User: The target is diaminopimelate epimerase, from Bacteria: MKLKMIDVEKIEEYDDHLFLNTGSPHYVKFVDDVQKVDVFNKGKEIRNSEKYKSEGTNVNFVSLEENGISVRTYERGVEDETFSCGTGSVASAIAFYKTNNISYSKIPIKTLGGNLEVSFKEKENKYTEVFLKGPAKLVFKGEMVI
The starting binder is an antibody Fv, heavy chain then light chain: VH: QVQLVQSGAEVKKPGSSVKVSCKASGGDIEYFLISWVRQAPGQGLEWMGWIGPGYGSTNYAQKFQGRVIITADESSNTAYMELNSLKSEDTAVYYCAKLGYYGGGGGGGGGGYSREIWGQGTMVTVSS VL: DIVLTQTPLSLPVSLGDQASISCRSSQSLLNSNGNTWLHWYLQKPGQSPKLLIYKVSNRASGVPDRFSGSGSGTDFTLKISRVEAEDLGVYFCSQNVGKDFYTFGAGTKLELK

Predicted starting complex, target first:
């Protein structure tokens, strides 16, 4: 299953995270090991921080894999960790691409709910032809949670 | 854990070709960007090119354009680098590597990097 | 291609010394996204290179804080505040400002006096 996602243009880069909108707002933070993160409490803290409390944000914690990334997400609206977040996986893949200055843009994503893949084209910091690929259950569930 | 194991040393004459193999274990080579880097005796590292994930693209350093061919074979889980029209200046240790990735621009709390994986190197000697 | 020039090529030290290694680029390593794509590696004898510092000043995982990187534009420095025996080897700067197109400096050999 391959789902077309919106174009992405504005990416804010901070010392400790990136922020972008991939259909909803996403805070993306790289960590050593996503399995050691208290996603509920840390996600809730960031979601309700002074900068993000009024509009909210999904909070993605990302660790590096040998051939992609692992992602755990605290979802705005759910106000809890979810098994996978489609727009969060897109945001995390774009953040990974941008922080590594790489020429390829097909990124494997491991989530609690299973494995996804994000692809896109990038020109002058604009991301187009953004696709989320994976089992229908995972792609459909992520889209619905948006 | 992923490992890259390269073929053995070779002695070649000028004008000939060499093809170095790089076999992956502990992971499918299809999912890695594999770079080739060489190091002449007593010299620094010189990047030659890469083959991208899914075997969909290659990129070669300008110095080697037209002389180097990088390929991969999923059935044997092996990448290859072929260097043609060898010259004495091509004498070097040739490495295959999965170069590392970095966490964030200023990632807090140890965003770290994905560890690089290098083959053991293959000595290619070009002499008449 | 972008040329990286390291100085010195050989740096004799005593253990406990402070060490400083320079890398100069033929053109800016700052790209349009605001990042500077200069990295430092250490290659110990008989080993492949290992990443120490990425994007000028970020230490790779497990790298001690006695290593620090600095610089901007075309001029960069790696400093070791107190050299230990495990720090001996050849240090390379590297860049990939052109997206997966890499060049490396010639190396600086850190060795005992």
Where does it sit?

Expert: The heavy chain covers target Glu65 to Asn67, Phe96 and Tyr104, while the light chain lies mostly along target Asn100 to Ser103 and reaches Glu122. The surface mixes charged side chains with a few greasy and aromatic ones. Numbering runs sequentially along each chain. Every structure and every outcome discussed here is computed, not measured.

User: Start with heavy-chain L33D. What does the old residue do?

Expert: Leu33, in CDR-H1, packs against target Tyr104. The edit is predicted to boost binding strongly, so this variant becomes the parent. Asp33 hydrogen-bonds to target Ser103, and nearby Glu30 gains a salt bridge with target Lys106. A likely reason is that a polar, charged side chain suits Ser103 better than a greasy one.

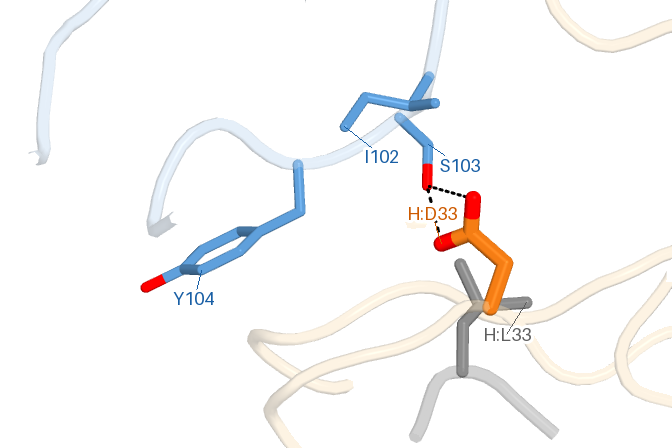
Heavy-chain L33D, old side chain in gray and new one in orange, with target Ile102, Ser103 and Tyr104 in blue. Here and below, any dashes link polar atoms that lie close in one sampled model; only those that persist from model to model count as bonds in the text.

User: Next, heavy-chain D33I + G106S?

Expert: Asp33 holds the hydrogen bond to target Ser103. Gly106, in CDR-H3, lies loosely near target Asp15, Asp16, Lys29 and Phe30. Together the edits are predicted to diminish binding, and the parent stays. Ile33 packs on target Tyr104 but cannot replace the side-chain hydrogen bond, which may be part of the cost. Ser106 only grazes target Glu13, and its share can't be separated.

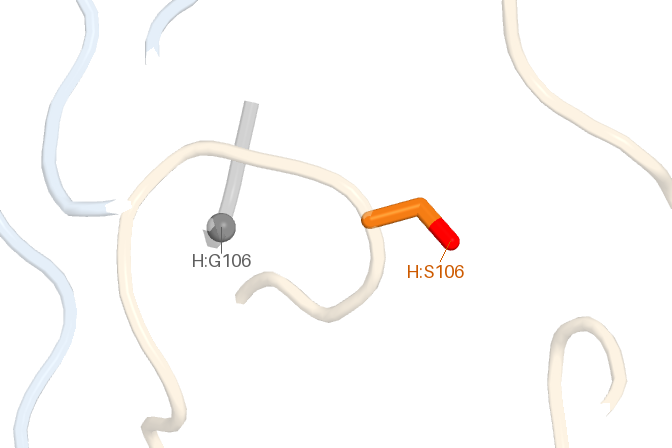
Heavy-chain G106S, with no target residue close enough to be drawn.

User: What about heavy-chain Y101T with light-chain K99Q?

Expert: Heavy-chain Tyr101, in CDR-H3, packs on target Phe96 and Ile102. Light-chain Lys99, in CDR-L3, forms a salt bridge with target Glu122. This pair is predicted to diminish binding severely, so the parent is unchanged. Thr101 still touches Phe96, and Gln99 rests on target Asn101, but the salt bridge is gone. Losing an aromatic ring and a positive charge at once probably hurts; which matters more is unknown.

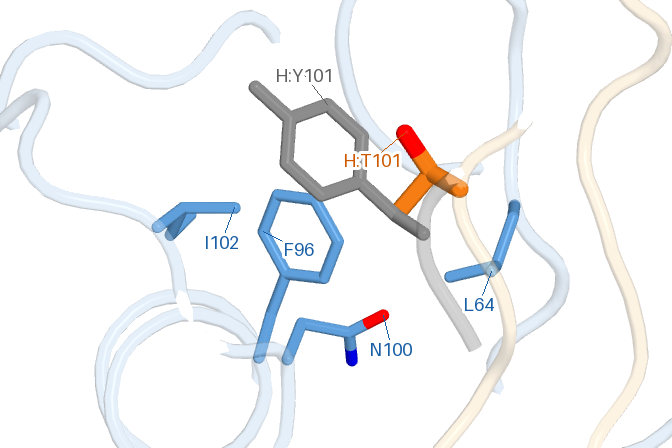
Heavy-chain Y101T beside target Leu64, Phe96, Asn100 and Ile102.

User: And light-chain N35P?

Expert: Asn35, in CDR-L1, makes no lasting contact with the target. Even so, the edit is predicted to diminish binding by a wide margin, and it is dropped. Pro35 merely comes near target Glu13. Across the interface, heavy-chain Lys98 loses its hydrogen bond to the backbone of target Glu66, and heavy-chain Tyr31 loses its packing on target Lys106. Proline's rigid ring may disturb the loop, though the contacts don't show this directly.

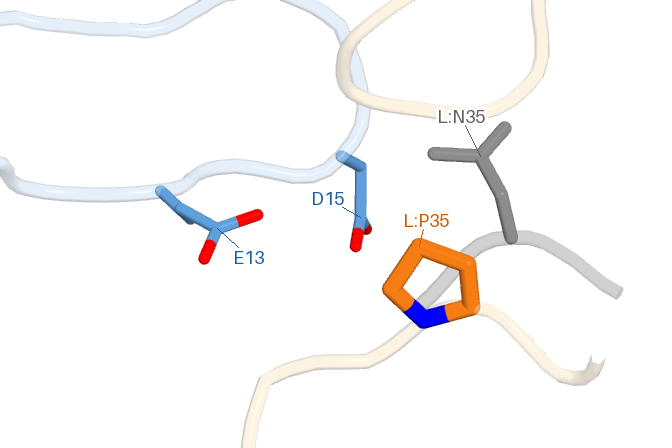
Light-chain N35P, with target Glu13 and Asp15.

User: Try heavy-chain Y31R + light-chain W37S.

Expert: Heavy-chain Tyr31, in CDR-H1, packs on target Lys106 and Pro108 and hydrogen-bonds to target Glu117. Light-chain Trp37, a framework residue, packs on target Thr99. The variant is predicted to diminish binding, leaving the parent in place. Arg31 only brushes target Asn67, Ser37 reaches nothing, and heavy-chain Glu30 loses its salt bridge with Lys106. Arginine is probably a poor neighbor for a lysine of like charge, but the lost tryptophan may count as much.

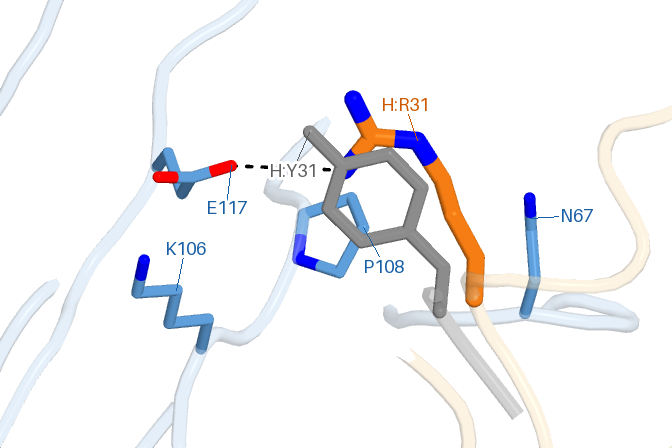
Heavy-chain Y31R near target Asn67, Lys106, Pro108 and Glu117.

User: Then heavy-chain Y102F + G107D, both in CDR-H3?

Expert: Tyr102 uses its backbone to hydrogen-bond to target Asn100, and Gly107 pairs backbone to backbone with target Asp15. With both edits, the variant is predicted to boost binding, and it is the new parent. Phe102 keeps the backbone hydrogen bond. Asp107 forms a salt bridge with target Lys29, despite sitting close to the like charge of target Asp16. That new charge pair is a plausible source of the gain, though the two edits are not tested apart.

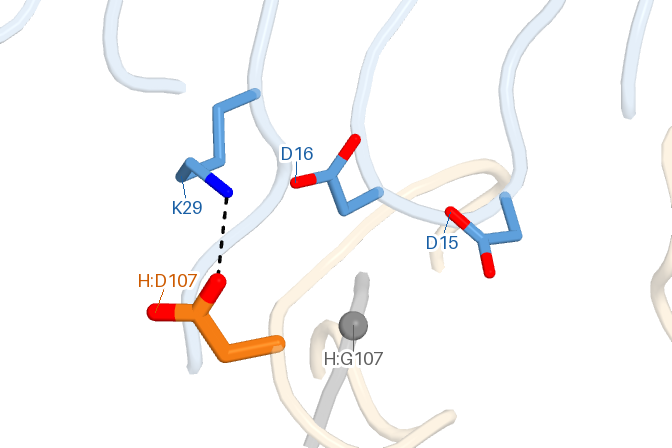
Heavy-chain G107D with target Asp15, Asp16 and Lys29.

User: Now heavy-chain D33L + F102Y.

Expert: Asp33 hydrogen-bonds to Ser103 and packs on Tyr104 of the target, and Phe102 has its backbone bond to target Asn100. Swapping both is predicted to diminish binding heavily, so neither is kept. The modelled pose shifts. Leu33 packs on target Ile102 and Tyr104, while Tyr102 keeps backbone hydrogen bonds to Thr99 and Asn100. Since residue 102 holds its contacts, the lost polar group at 33 is the likelier cause, but that remains an inference.

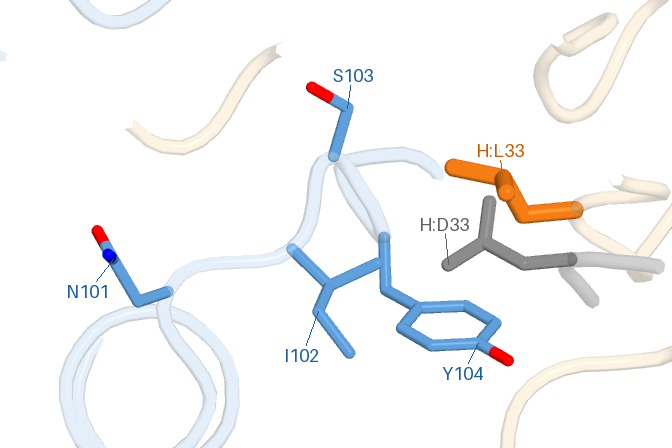
Heavy-chain D33L beside target Asn101, Ile102, Ser103 and Tyr104.

User: Light-chain G98N?

Expert: Gly98, in CDR-L3, gives a backbone hydrogen bond to target Asn101. The edit is predicted to diminish binding greatly, and the parent stands. Asn98 has only slight contact with Asn101, and the backbone bond disappears. The likely problem is bulk: glycine has no side chain to fit in, and asparagine does.

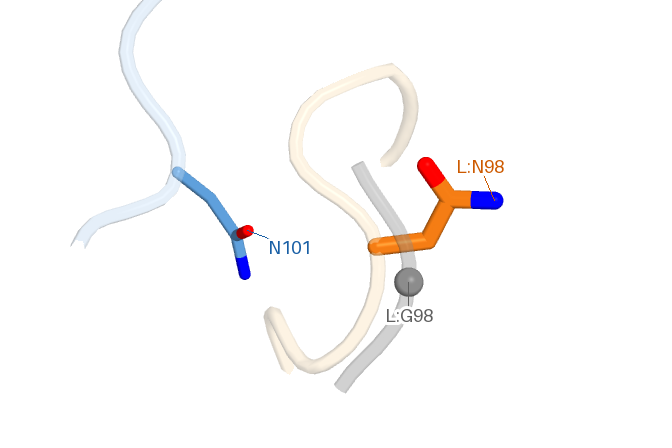
Light-chain G98N against target Asn101.

User: Heavy-chain K98N + G105H?

Expert: Both are in CDR-H3. Lys98 hydrogen-bonds to the backbone of target Glu66, and Gly105 pairs backbone to backbone with target Phe30. The combination is predicted to diminish binding, so it goes no further. Asn98 finds no steady partner, and His105 sits loosely by target Glu13, Tyr14 and Asp15. The pose moves, and Asp33 loses its bond to Ser103. Asparagine is shorter than lysine and uncharged, which may explain part of this; the histidine's part is unclear.

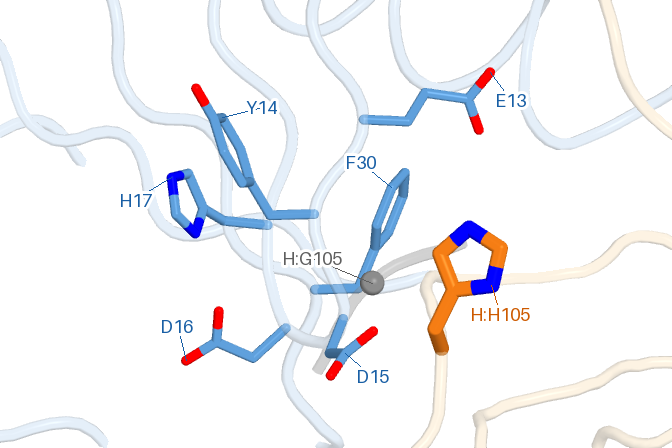
Heavy-chain G105H near target Glu13, Tyr14, Asp15, Asp16, His17 and Phe30.

User: How about heavy-chain F32Q + Y55D?

Expert: Phe32, in CDR-H1, packs on target Asn67. Tyr55, in CDR-H2, has no steady target contact. This variant is predicted to boost binding and takes over as the parent. Gln32 hydrogen-bonds to Asn67 and to the backbone of Glu66, a sensible match of polar with polar. Asp55 still touches nothing, so any effect it has is not explained by contacts. The pose also shifts, with Asp33 giving up its bond to Ser103 while heavy-chain Asp28 gains hydrogen bonds to Asn67.

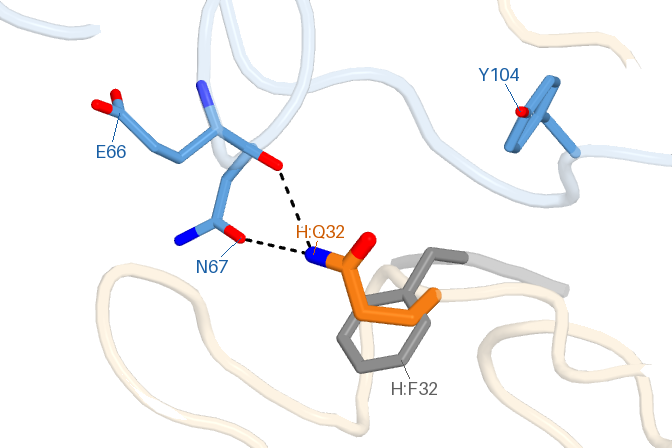
Heavy-chain F32Q with target Glu66, Asn67 and Tyr104.

User: Heavy-chain G27L next.

Expert: Gly27, in CDR-H1, lies lightly against target Glu66 and Asn67. Leucine here is predicted to diminish binding by a large amount, and the parent is retained. Leu27 packs on Glu66, but the pose shifts, and Asp28 loses its side-chain hydrogen bond to Asn67. Asp33 regains bonds to Ser103, evidently without making up the difference. A bulky, greasy side chain beside a charged glutamate is a likely mismatch.

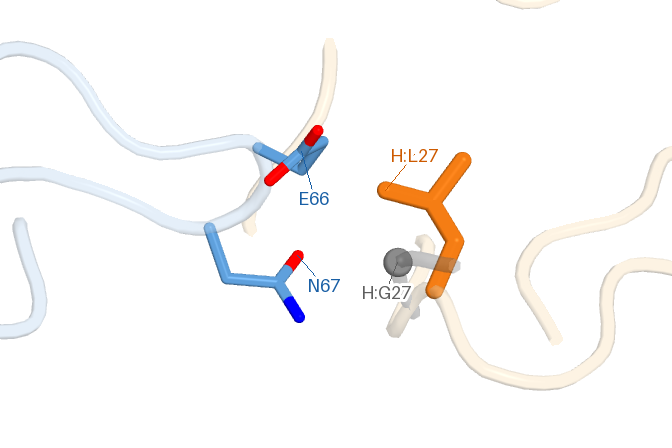
Heavy-chain G27L beside target Glu66 and Asn67.

User: Heavy-chain E30Q + G104S?

Expert: Glu30, in CDR-H1, is lightly placed by target Lys106, and Gly104, in CDR-H3, by target Phe30 and Thr99. Making both edits is predicted to diminish binding sharply; the parent carries on. Gln30 has no steady contact, and Ser104 stays only loosely near Phe30, Thr99 and Leu18. Glutamine lacks the negative charge that can attract Lys106, one possible reason, but the serine can't be cleared.

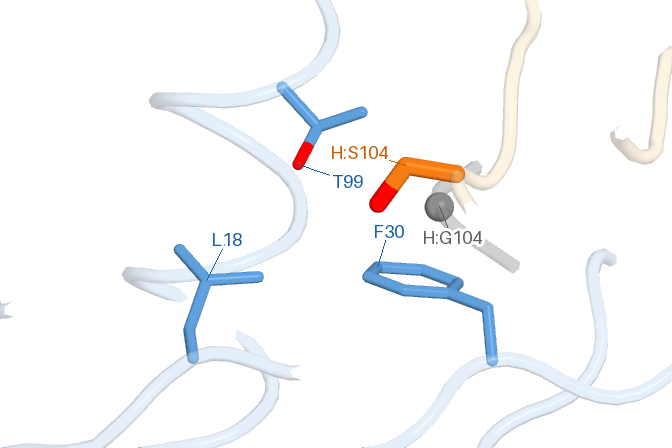
Heavy-chain G104S with target Leu18, Phe30 and Thr99.

User: And heavy-chain K98L alone?

Expert: In this parent Lys98 has just a light contact with target Tyr104. Replacing it is nonetheless predicted to diminish binding strongly, so lysine stays. Leu98 has no steady contact, and the pose shifts: Asp33 recovers its bonds to Ser103 but loses its packing on Ile102. The contacts don't account for so large a drop. Loss of a positive charge near the acidic Glu66 is one possibility.

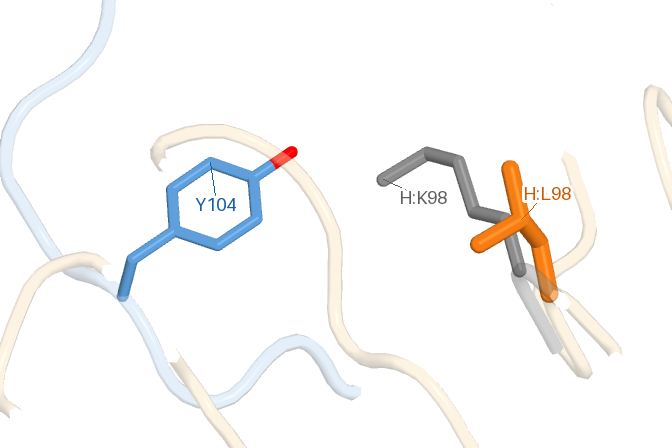
Heavy-chain K98L near target Tyr104.

User: Heavy-chain G104D?

Expert: Gly104 still rests loosely near target Phe30 and Thr99. Aspartate is predicted to diminish binding markedly, and the edit is not kept. Asp104 packs on those same two residues, yet the pose shifts and Asp28 loses its hydrogen bonds to Asn67. Putting a charged side chain against aromatic Phe30 is probably unfavorable.

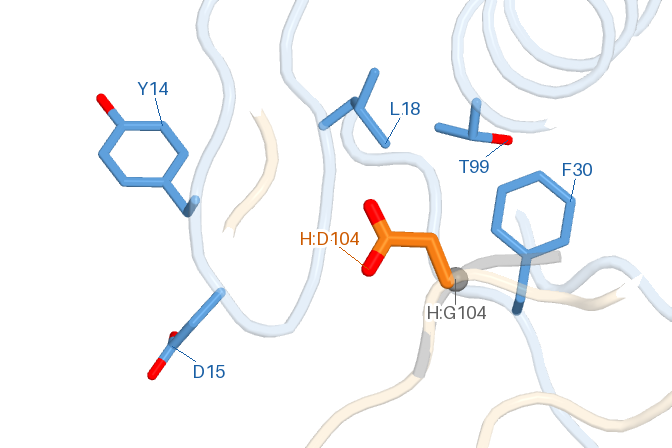
Heavy-chain G104D among target Tyr14, Asp15, Leu18, Phe30 and Thr99.

User: Heavy-chain D28N?

Expert: Asp28, in CDR-H1, packs on target Asn67 and hydrogen-bonds to it through both backbone and side chain. Despite those contacts, the edit is predicted to boost binding, and the parent now includes it. Asn28 only skims Asn67. Elsewhere, heavy-chain Arg115 gains a salt bridge with Glu66, and heavy-chain Pro53 a backbone hydrogen bond to target Ser105. Removing a negative charge near Glu66 may help more than the lost contacts cost.

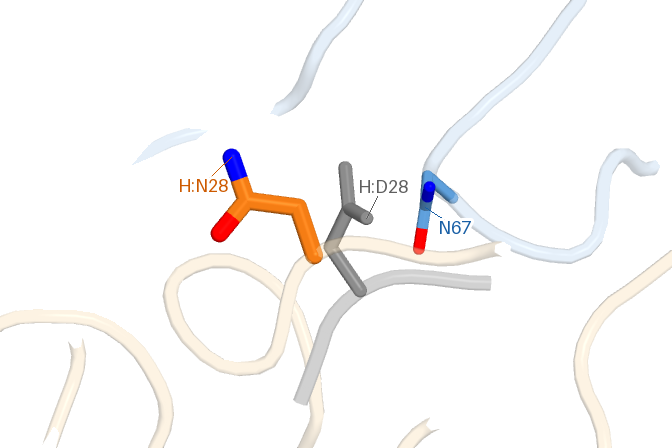
Heavy-chain D28N by target Asn67.

User: Heavy-chain F102T + light-chain W37Y?

Expert: Phe102 makes backbone hydrogen bonds to target Thr99 and Asn100, and Trp37 packs on Thr99, Asn100 and Asn101. The double edit is predicted to diminish binding drastically, and the parent is untouched. Neither Thr102 nor Tyr37 can be placed reliably in the model, so new contacts can't be described. Less aromatic surface at both positions is a reasonable suspicion, no more.

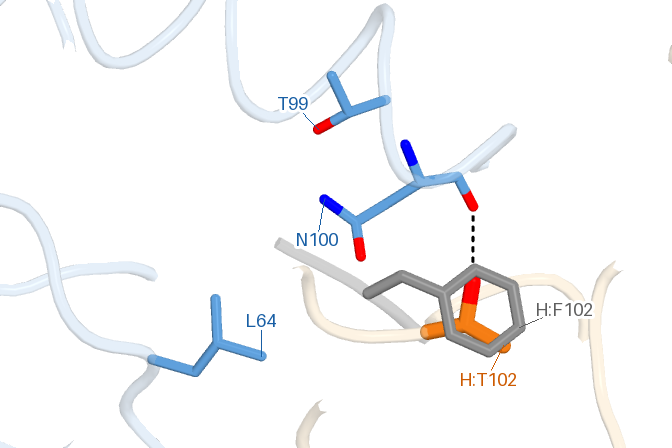
Heavy-chain F102T with target Leu64, Thr99 and Asn100.

User: Heavy-chain Y31N?

Expert: Tyr31 packs on target Asn67, Lys106 and Pro108 and hydrogen-bonds to Glu117. Asparagine is predicted to diminish binding substantially, so tyrosine remains. Asn31 keeps only the packing on Asn67, and Glu30 loses its salt bridge with Lys106. The smaller side chain, with no ring, likely can't cover the same surface.

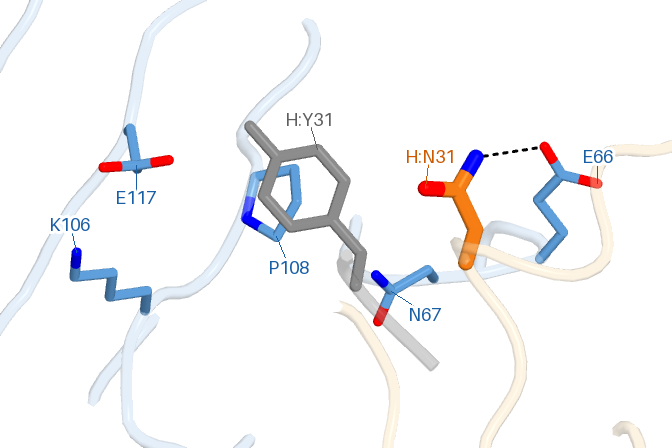
Heavy-chain Y31N with target Glu66, Asn67, Lys106, Pro108 and Glu117.

User: Which design ends up best, and what does this target want?

Expert: The best is the D28N variant, which also carries L33D, Y102F, G107D, F32Q and Y55D, all in the heavy chain. It is predicted to bind far better than the start.
Final design, heavy chain then light chain: VH: QVQLVQSGAEVKKPGSSVKVSCKASGGNIEYQDISWVRQAPGQGLEWMGWIGPGDGSTNYAQKFQGRVIITADESSNTAYMELNSLKSEDTAVYYCAKLGYFGGGGDGGGGGYSREIWGQGTMVTVSS VL: DIVLTQTPLSLPVSLGDQASISCRSSQSLLNSNGNTWLHWYLQKPGQSPKLLIYKVSNRASGVPDRFSGSGSGTDFTLKISRVEAEDLGVYFCSQNVGKDFYTFGAGTKLELK

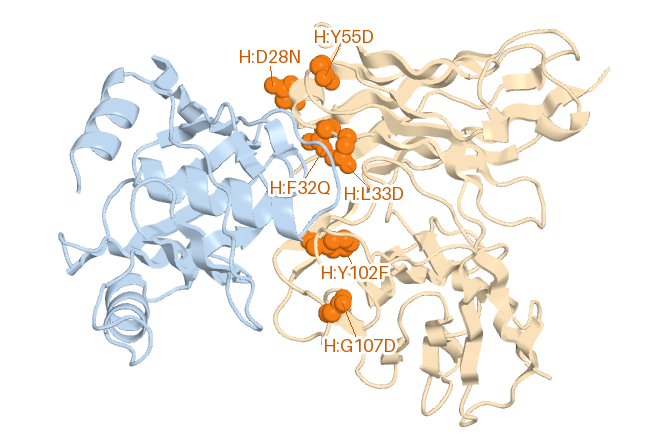
The whole final complex, target in pale blue and binder in pale orange, with side chains changed from the start as orange spheres.

In CDR-H1, the predictions favor tyrosine at 31, whose ring covers Lys106 and Pro108 while it bonds to Glu117. They favor aspartate over leucine at 33, even though its bond to Ser103 comes and goes between models. Glutamine at 32 suits Glu66 and Asn67, and asparagine beats aspartate at 28. Glu30 is worth keeping for Lys106, with some doubt because its only test is paired.

In CDR-H3, Lys98 looks important for reasons the contacts leave open. Tyr101 and Phe102 appear to want their aromatic rings, as does light-chain Trp37, but all three are tested only alongside other edits. The same caution applies to light-chain Lys99, which pairs with Glu122.

What to avoid is mostly bulk at glycines: heavy-chain 27 and 104 and light-chain 98 each fare badly when replaced alone. Gly107 is the exception, since aspartate there, facing Lys29, arrives in a favorable pair. Greasy side chains at heavy-chain 33 and a positive charge at 31, beside Lys106, are also poor bets.